The binder covered a mostly helical face of an HPt domain-containing protein from Janthinobacterium, where leucines, threonines and other uncharged side chains lay between an acidic edge and a histidine- and arginine-bearing one. All structures and outcomes below were computed, and none was tested experimentally.

Target sequence: MTQSYLMIAPPVLLAATGDDRELFCSLSQTFLDTAPALLARLEQAAGAGALTAFVHACHTLRGTTMLLGGHELSALLAELERQARRGEPPGAAPLQQVARLFALTCEEVRLSIANFQDIQ

The starting design, a 77-residue minibinder, met this face with two helices: MKKKISKKKLKFIEKLADKEEDFLEKQVKKAIKYFKKRLKKNPSDDDEDDIIDAFIEALDEIELMAEAFYMWIIVLL

Co-folded model of the target and the binder:
């Protein structure tokens, strides 16, 4: 079997659903529908220097990436959240990395949905 | 609050809550088991602090996953 996922670990979310493939796909699609707005809020807070809002956005997005098994993006978000709680604004390079890892995460989530769906 | 939750939605919520409870309970049990295993190996003082910090971090991560799971469930309703 070919390794298909570098950014996510679908067994994490599948376990959370009790191995329910339909629920897995529904929740994965919910991530795709809602997470871009979370990222946008994160980026807006960073651009405005609004560290409290930035912390909140990191926290919320990190919870969803943990459920996807997205260790690399989750770890980056955790580090940026920690820095912001200390009053340290995020740098441009880490923010660009968040966006890059997020885009890759979304692509893998789309793939996981396609792999888990039955042929209709 | 004016909105009513349909009987279908209540049954869906109950089913999902049961699944989440099982998952989170398993995660907590794993974290506790690992914590106890590490402590029984007679750790040094620095190792004990690291073990305690890792356990607290595991519990924080479980809480984060619970919040995200409920957020997604609410969106599906």
């Amino acid at each position: 079997m070919t390794q298909s996922y570098l950014m996510i670990a679908p067994p994490v979310l599948l376990a959370a659903t009790g191995d329910d493939r339909e629920l897995f796909c529904s929740l994965s699609q919910t991530f795709l529908d809602t997470a871009p707005a979370l990222l946008a809020r994160l980026e807006q807070a960073a651009g405005a220097g609004a560290l409290t809002a930035f912390v909140h956005a990191c926290h919320t997005l990190r919870g969803t990436t943990m459920l996807l098994g997205g260790h690399e993006l989750s770890a980056l978000l955790a580090e940026l959240e920690r820095q912001a709680r200390r009053g340290e604004p995020p740098g441009a390079a880490p923010l660009q990395q968040v966006a890059r890892l997020f885009a890759l995460t979304c692509e893998e989530v789309r793939l996981s949905i396609a792999n888990f769906q039955d042929i209709q | 609050m004016k909105k009513k939750i349909s009987k279908k939605k209540l049954k869906f919520i109950e089913k999902l809550a049961d699944k989440e409870e099982d998952f989170l309970e398993k995660q907590v049990k794993k974290a506790i088991k690992y914590f106890k295993k590490r402590l029984k190996k007679n750790p040094s003082d620095d190792d004990e602090d690291d073990i305690i910090d890792a356990f607290i971090e595991a519990l924080d991560e479980i809480e984060l996953m619970a919040e995200a799971f409920y957020m997604w469930i609410i969106v599906l309703l």

Each variant was compared with the baseline, the best design up to that point. Mutated residues always belong to the binder, and the partners they touch to the target.

The first variant combined Lys19→Gln, Met65→Asn, Glu67→Ser and Ala68→Ser. In the first helix, Lys19 had hydrogen-bonded to the backbone of target Thr17 and touched Leu23. In the second, Met65 had rested on Met66 and Leu67, Glu67 had hydrogen-bonded to His59, and Ala68 had lain against Gly63 and Thr64. So mutated, the binder was predicted to bind far less readily. It could not be placed reliably, perhaps because polar groups now faced nonpolar surface.

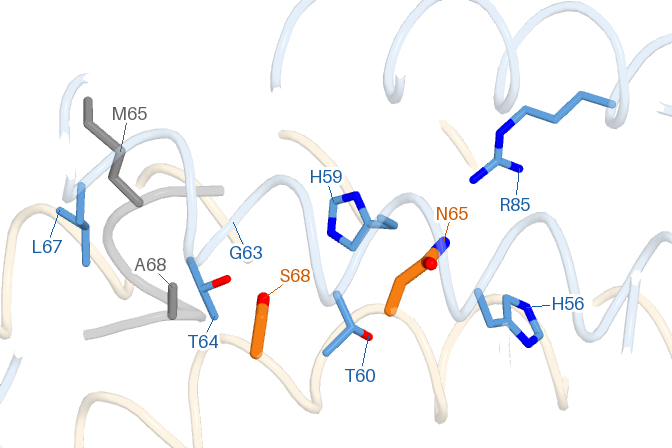
Ala68→Ser and Met65→Asn near target Gly63, Thr64 and Leu67, with old side chains gray, new ones orange and target residues blue. Throughout, dashed lines are the polar contacts of just the one model drawn; the text counts only contacts that most of the models share.

Phe23→Ile replaced a first-helix ring that lay on target Ala15, Ala16 and Leu67. Put simply, the mutation made the modelled binder stick far less tightly. No dependable binding arrangement emerged. The shorter, branched isoleucine probably could not cover the same surface as a flat ring.

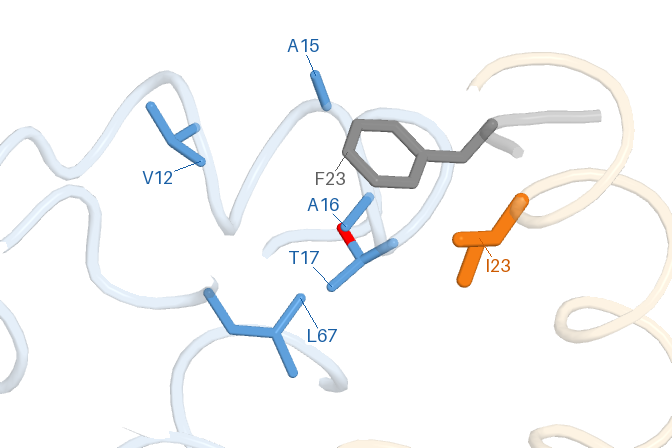
Phe23→Ile with target Ala15, Ala16 and Leu67.

Leu64→Ala shortened a second-helix side chain that pressed against target His59 and Arg62. Once it was made, the predicted grip was far tighter, and this variant became the baseline. Ala64 still touched His59. Binder Asp60 and Glu57 gained salt bridges to target Arg62 and Arg82, respectively, and Lys15 reached target Leu23, although Glu67 lost its hydrogen bond. The leucine may have crowded Arg62 and hindered its charge pairing.

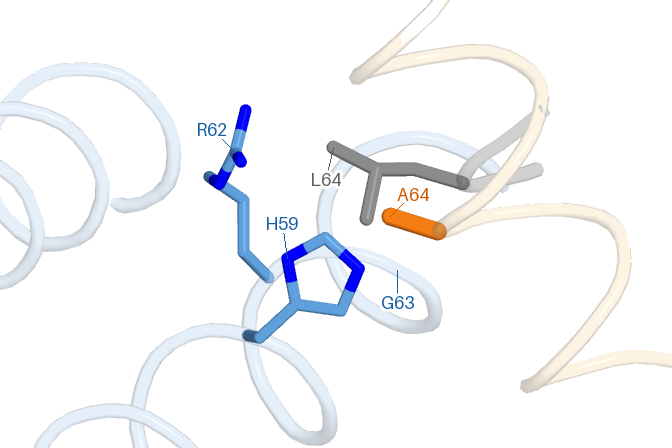
Leu64→Ala with target His59, Arg62 and Gly63.

Leu16→Lys, Asp60→Asn, Ala64→Thr and Trp72→Met were tested together. Leu16 had touched target Leu27, Asp60 had paired with Arg62, Ala64 had met His59, and Trp72 had nestled among Leu27, Thr30, Phe31, Thr64 and Leu67. This binder was predicted to bind much less readily, and its position was uncertain. Losing a large ring, a charge pair and a hydrophobic contact could each have contributed.

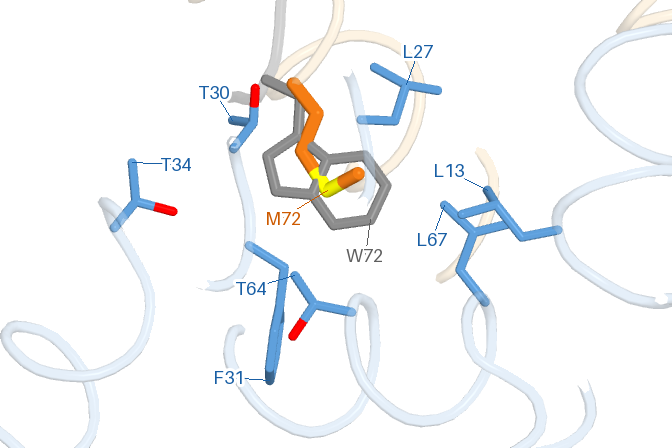
Trp72→Met with target Leu27, Thr30, Phe31, Thr64 and Leu67.

The next variant carried Lys11→Ala, Lys15→Arg, Glu63→Gln and Trp72→Tyr. Lys11 had no lasting partner, Lys15 had bridged to target Asp20 and touched Leu23, Glu63 had hydrogen-bonded to His59, and Trp72 had occupied its largely nonpolar site. Together they made the modelled binder stick less tightly. Gln63 kept the hydrogen bond, and Arg15 added target Glu22 but left Leu23. Tyr72 missed Phe31 and Leu67, and binder Phe69 left target Ala16. The smaller ring may have underfilled the site, though its effect was not isolated.

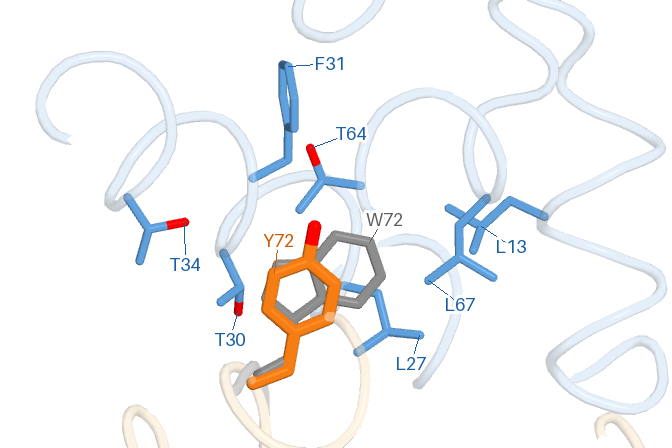
Trp72→Tyr with target Leu27, Thr30, Phe31, Thr64 and Leu67.

Leu16→Ile, Ala64→Lys, Glu67→Pro and Leu76→Ile followed. Leu16 and Ala64 had contacted target Leu27 and His59, respectively, while Glu67 had grazed His59 and Leu76 had grazed Leu27 and Thr30. With these in place, the expected grip was far looser, and no trustworthy complex was obtained. Proline disrupts helices, and a lysine near target Arg62 could be repelled, but neither was tested alone.

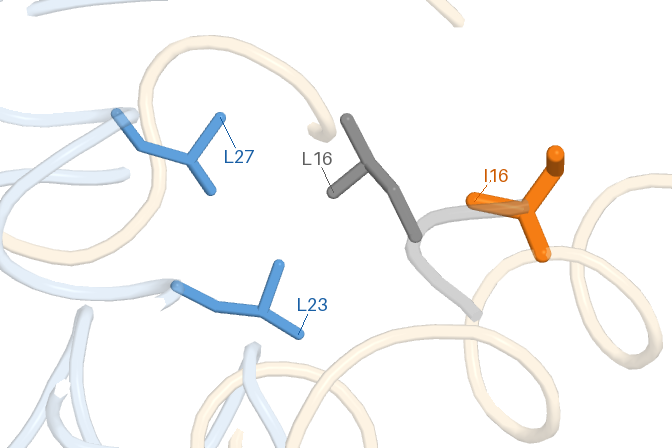
Leu16→Ile with target Leu23 and Leu27, the variant overlaid on the earlier design's pose.

Lys15→Arg was then made alone, where the lysine paired with target Asp20 and leaned on Leu23. The binder was predicted to bind less readily. Yet Arg15 kept both contacts and added a salt bridge to Glu22, while binder Phe69 gained target Leu27. The contacts did not explain the decline.

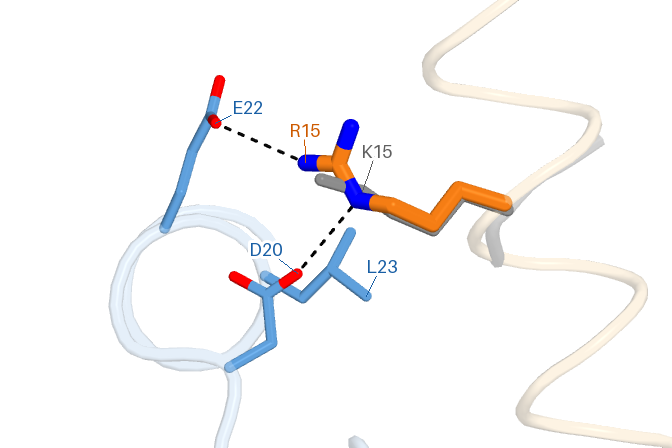
Lys15→Arg with target Asp20, Glu22 and Leu23.

Met65→Thr altered the second-helix residue lying on target Met66 and Leu67. In short, the modelled binder stuck less tightly. Thr65 retained both partners, but binder Phe12, Lys15 and Leu16 lost contact with target Ser26, Leu23 and Leu27, respectively. A short, branched side chain may have changed how the two helices sat on the target.

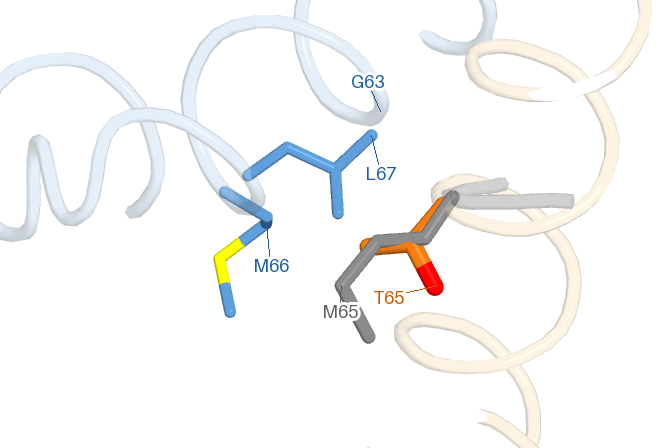
Met65→Thr with target Gly63, Met66 and Leu67.

Glu20→Ala removed a first-helix charge that had no persistent target partner. Once it was made, the predicted grip was far tighter, and the variant became the baseline. Ala20 had no steady partner either, and binder Glu57 and Phe69 lost target Arg82 and Ala16, respectively, so contacts did not account for the gain. Alanine's preference for helices, or less negative charge near the acidic edge, might have helped.

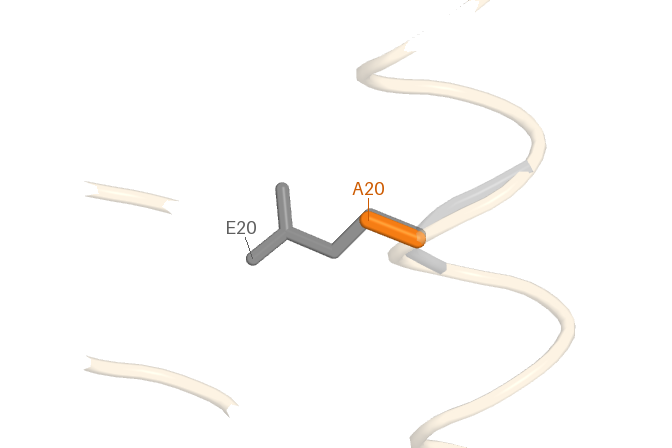
Glu20→Ala, with no target residue close enough to be drawn.

Phe23→Trp enlarged the ring now resting on target Ala16 and Leu67. The binder was predicted to bind about as before, and the baseline was retained. Trp23 touched the same partners, suggesting that either flat aromatic ring could cover this patch.

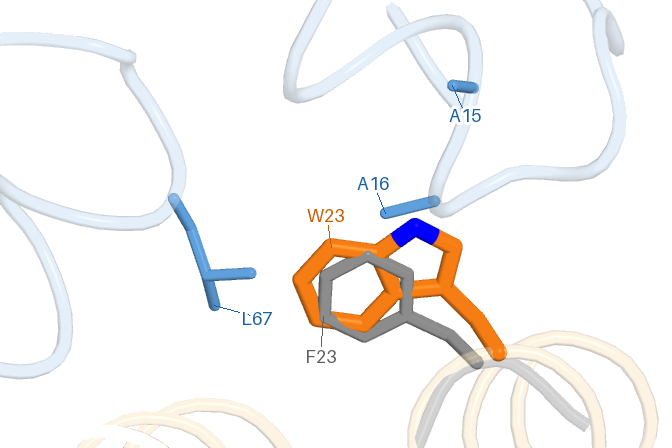
Phe23→Trp with target Ala15, Ala16 and Leu67.

Lys15→Arg was tried again on the current baseline, whose lysine bridged both target Asp20 and Glu22 and touched Leu23. Put simply, the modelled binder stuck much as before, and the mutation was not kept. Arg15 preserved the salt bridges but left Leu23. Given the earlier decline, its effect appeared to depend on the surrounding sequence.

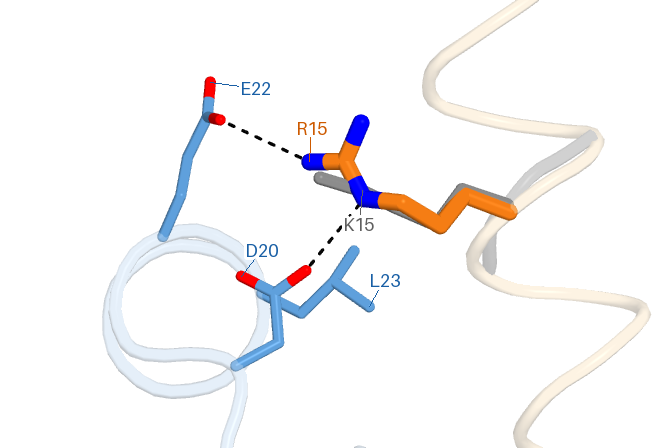
Lys15→Arg with target Asp20, Glu22 and Leu23.

Phe23→Arg exchanged the ring on target Ala16 and Leu67 for a charged chain. After this mutation, the expected grip was far looser. Arg23 only brushed Val12, Ala16 and Leu67, and binder Lys15 lost target Leu23. This nonpolar patch presumably offered the charge no partner and, as with isoleucine, lacked a ring to cover it.

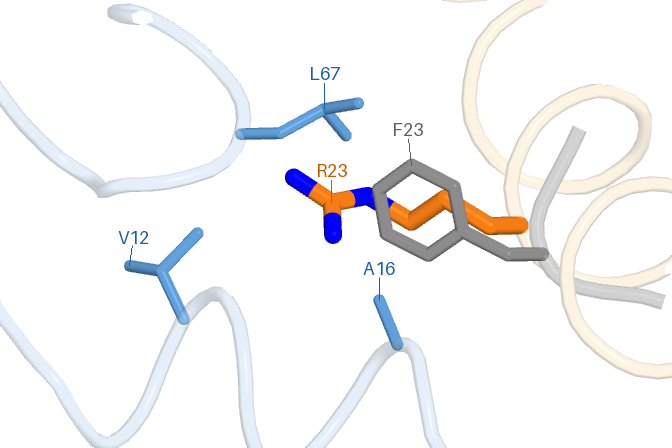
Phe23→Arg with target Val12, Ala16 and Leu67.

Another variant joined Lys15→His, Ala64→Gly, Phe69→Thr and Leu76→Ile. Lys15 had paired with target Asp20 and Glu22, Ala64 had touched His59, Phe69 had lain on Leu67, and Leu76 had skimmed Ser26, Leu27 and Thr30. The binder was predicted to bind far less readily and found no well-defined position. Mostly neutral histidine would weaken the charge pairing, glycine could loosen the helix, and threonine offers less hydrophobic surface, but these possibilities were not separable.

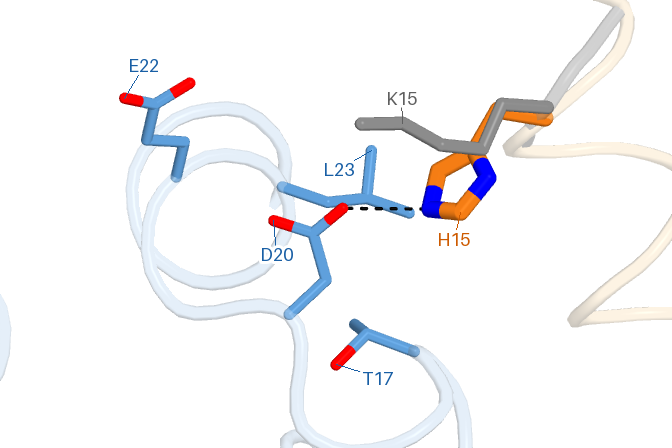
Lys15→His with target Asp20, Glu22 and Leu23.

Lys15→Arg, Phe23→Trp, Glu61→Asp and Tyr70→Glu were combined next. Lys15 had engaged target Asp20, Glu22 and Leu23, Phe23 had covered Ala16 and Leu67, Glu61 had touched Met66, and Tyr70 had no lasting partner. Together they made the modelled binder stick more tightly, and all were carried into the baseline. Arg15 kept the salt bridges, Trp23 lay on Ala15 and Ala16, and Glu70 remained unpartnered. Asp61 kept Met66 and paired with Arg62, which binder Glu57 released, while Phe69 gained target Leu27. Because the first two mutations had each been neutral on the same baseline, the gain may have come from the other two or from the combination.

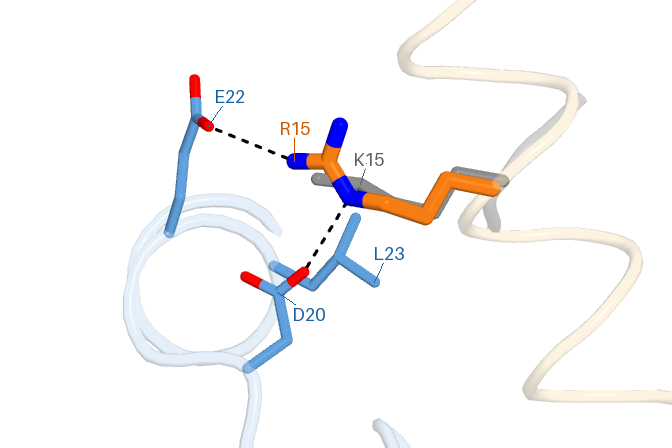
Lys15→Arg with target Asp20, Glu22 and Leu23.

Leu16→His, Glu57→Gln, Asp60→Tyr and Phe69→Val came next. Leu16 had contacted target Leu23 and Leu27, Glu57 had grazed Arg82, Asp60 had paired with Arg62 despite nearby Glu81, and Phe69 had spanned Leu27 and Leu67. Once these were made, the predicted grip was far looser. His16 and Val69 both lost Leu27, Gln57 only brushed Arg62, and Tyr60 lay on His59 and Glu81 without a salt bridge. Binder Lys19 gained a bridge to target Asp20, while Arg15 lost Glu22. Uncovering Leu27 and removing an acid beside Arg62 were both plausible costs.

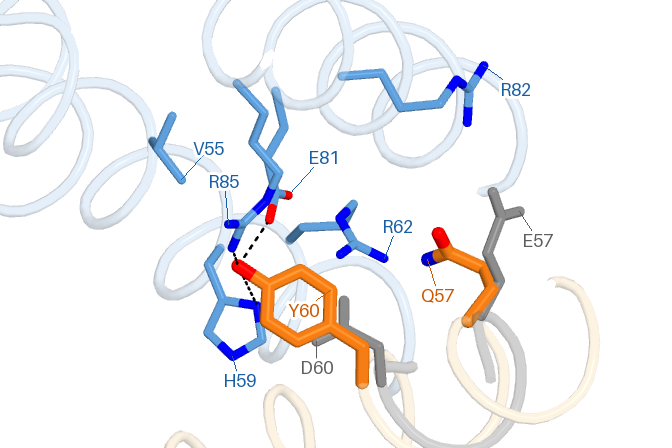
Asp60→Tyr and Glu57→Gln with target His59, Arg62, Glu81 and Arg82.

Asp47→Ser changed a second-helix residue with no steady target contact. The binder was predicted to bind about as before, and the baseline stood. The serine was likewise unpartnered, probably lying too far from the interface to matter.

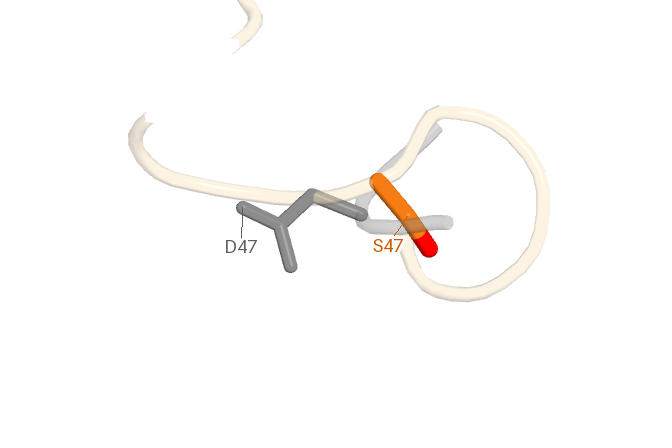
Asp47→Ser, with no target residue near enough to be shown.

Ala20→Gly removed a methyl group that grazed target Ala16. In short, the modelled binder stuck about as tightly, and alanine was retained. Gly20 still grazed Ala16, while binder Phe69 gained that residue and Leu16 lost target Leu23. Since glycine favors helices poorly, the earlier gain here more likely reflected removing glutamate than stabilizing the helix.

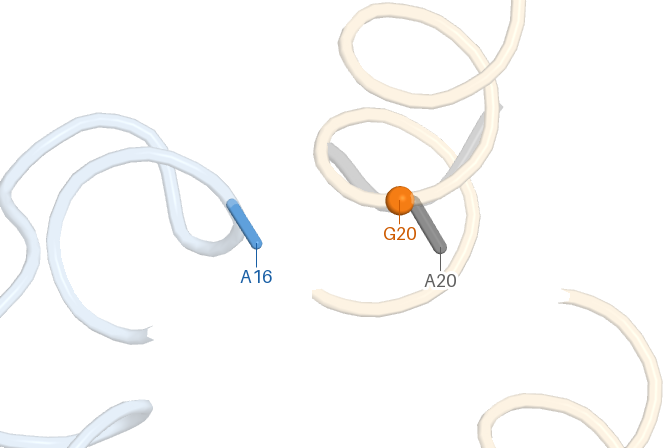
Ala20→Gly with target Ala16.

Lys19→Leu replaced a first-helix side chain lying along target Thr17 and Gly18. With it, the expected grip was looser. Leu19 kept only Thr17, and binder Arg15 gained target Leu23 but lost its bridge to Glu22. A long, positive side chain may better suit this loop beside the acidic edge.

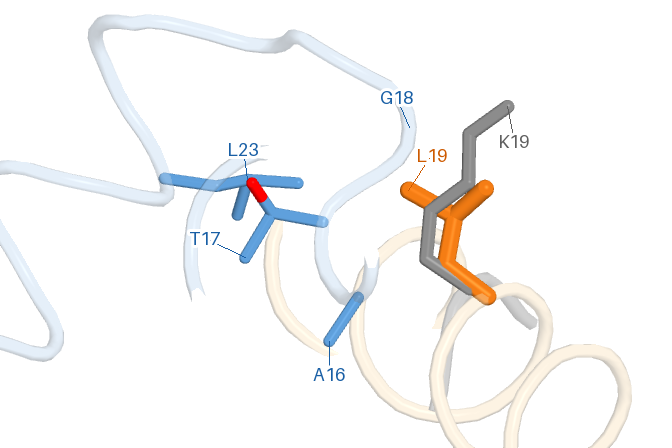
Lys19→Leu with target Ala16, Thr17, Gly18 and Leu23.

Phe69→Leu replaced the second-helix ring spanning target Leu27 and Leu67. The binder was predicted to bind much as before, and phenylalanine was retained. Leu69 touched only Leu67, suggesting that a sizeable hydrophobic side chain sufficed and that this position's contact with Leu27 was dispensable.

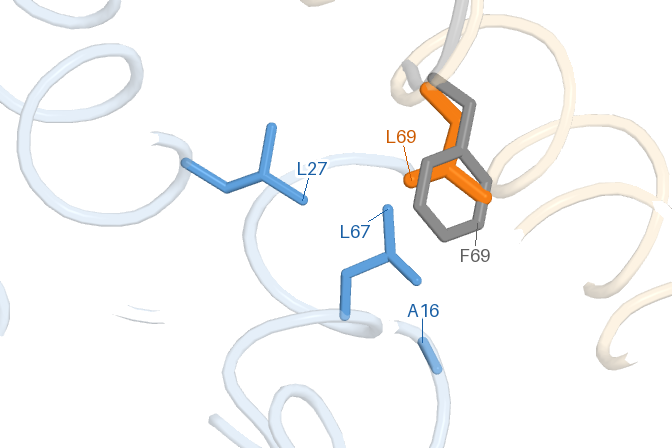
Phe69→Leu with target Ala16, Leu27 and Leu67.

The best design overall carried Lys15→Arg, Glu20→Ala, Phe23→Trp, Glu61→Asp, Leu64→Ala and Tyr70→Glu. It had a confidently modelled interface and was predicted to bind far better than the starting design.

Final sequence: MKKKISKKKLKFIERLADKAEDWLEKQVKKAIKYFKKRLKKNPSDDDEDDIIDAFIEALDDIEAMAEAFEMWIIVLL

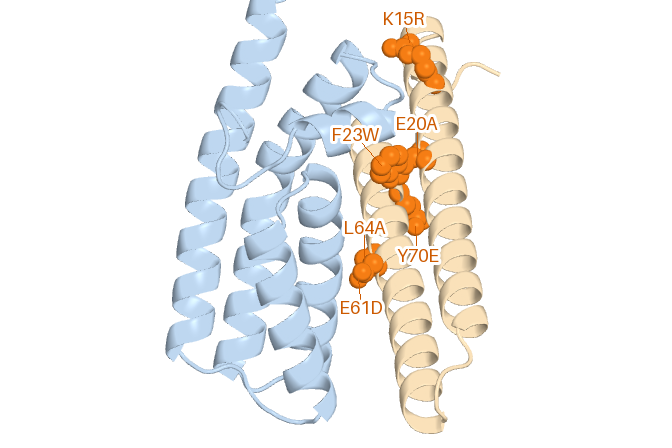
The final complex, with the target pale blue, the binder pale orange and side chains differing from the start as orange spheres.

The predictions favored a hydrophobic center, with binder Trp72 among target Leu27, Thr30, Phe31, Thr64 and Leu67, Met65 on Met66 and Leu67, Leu16 on Leu23 and Leu27, and phenylalanine or leucine at binder position 69. Binder Phe12, Ala68, Met71 and Val75 extended this surface. Position 23 was best served by an aromatic ring over target Ala16, and positions 64 and 20 by small side chains, alanine in the best design. At the edges, the favored designs placed lysine or arginine at position 15 against target Asp20 and Glu22, Lys19 along Thr17 and Gly18, acids at 60 and 61 beside Arg62, and Glu63 in a hydrogen bond with His59.

The predictions argued against isoleucine or arginine at binder position 23, threonine at 65, leucine at 19 or 64, and glutamate at 20. Shrinking Trp72, making Leu16 polar, neutralizing Asp60 and putting proline in the second helix also appeared unfavorable, although these were tested only alongside other mutations.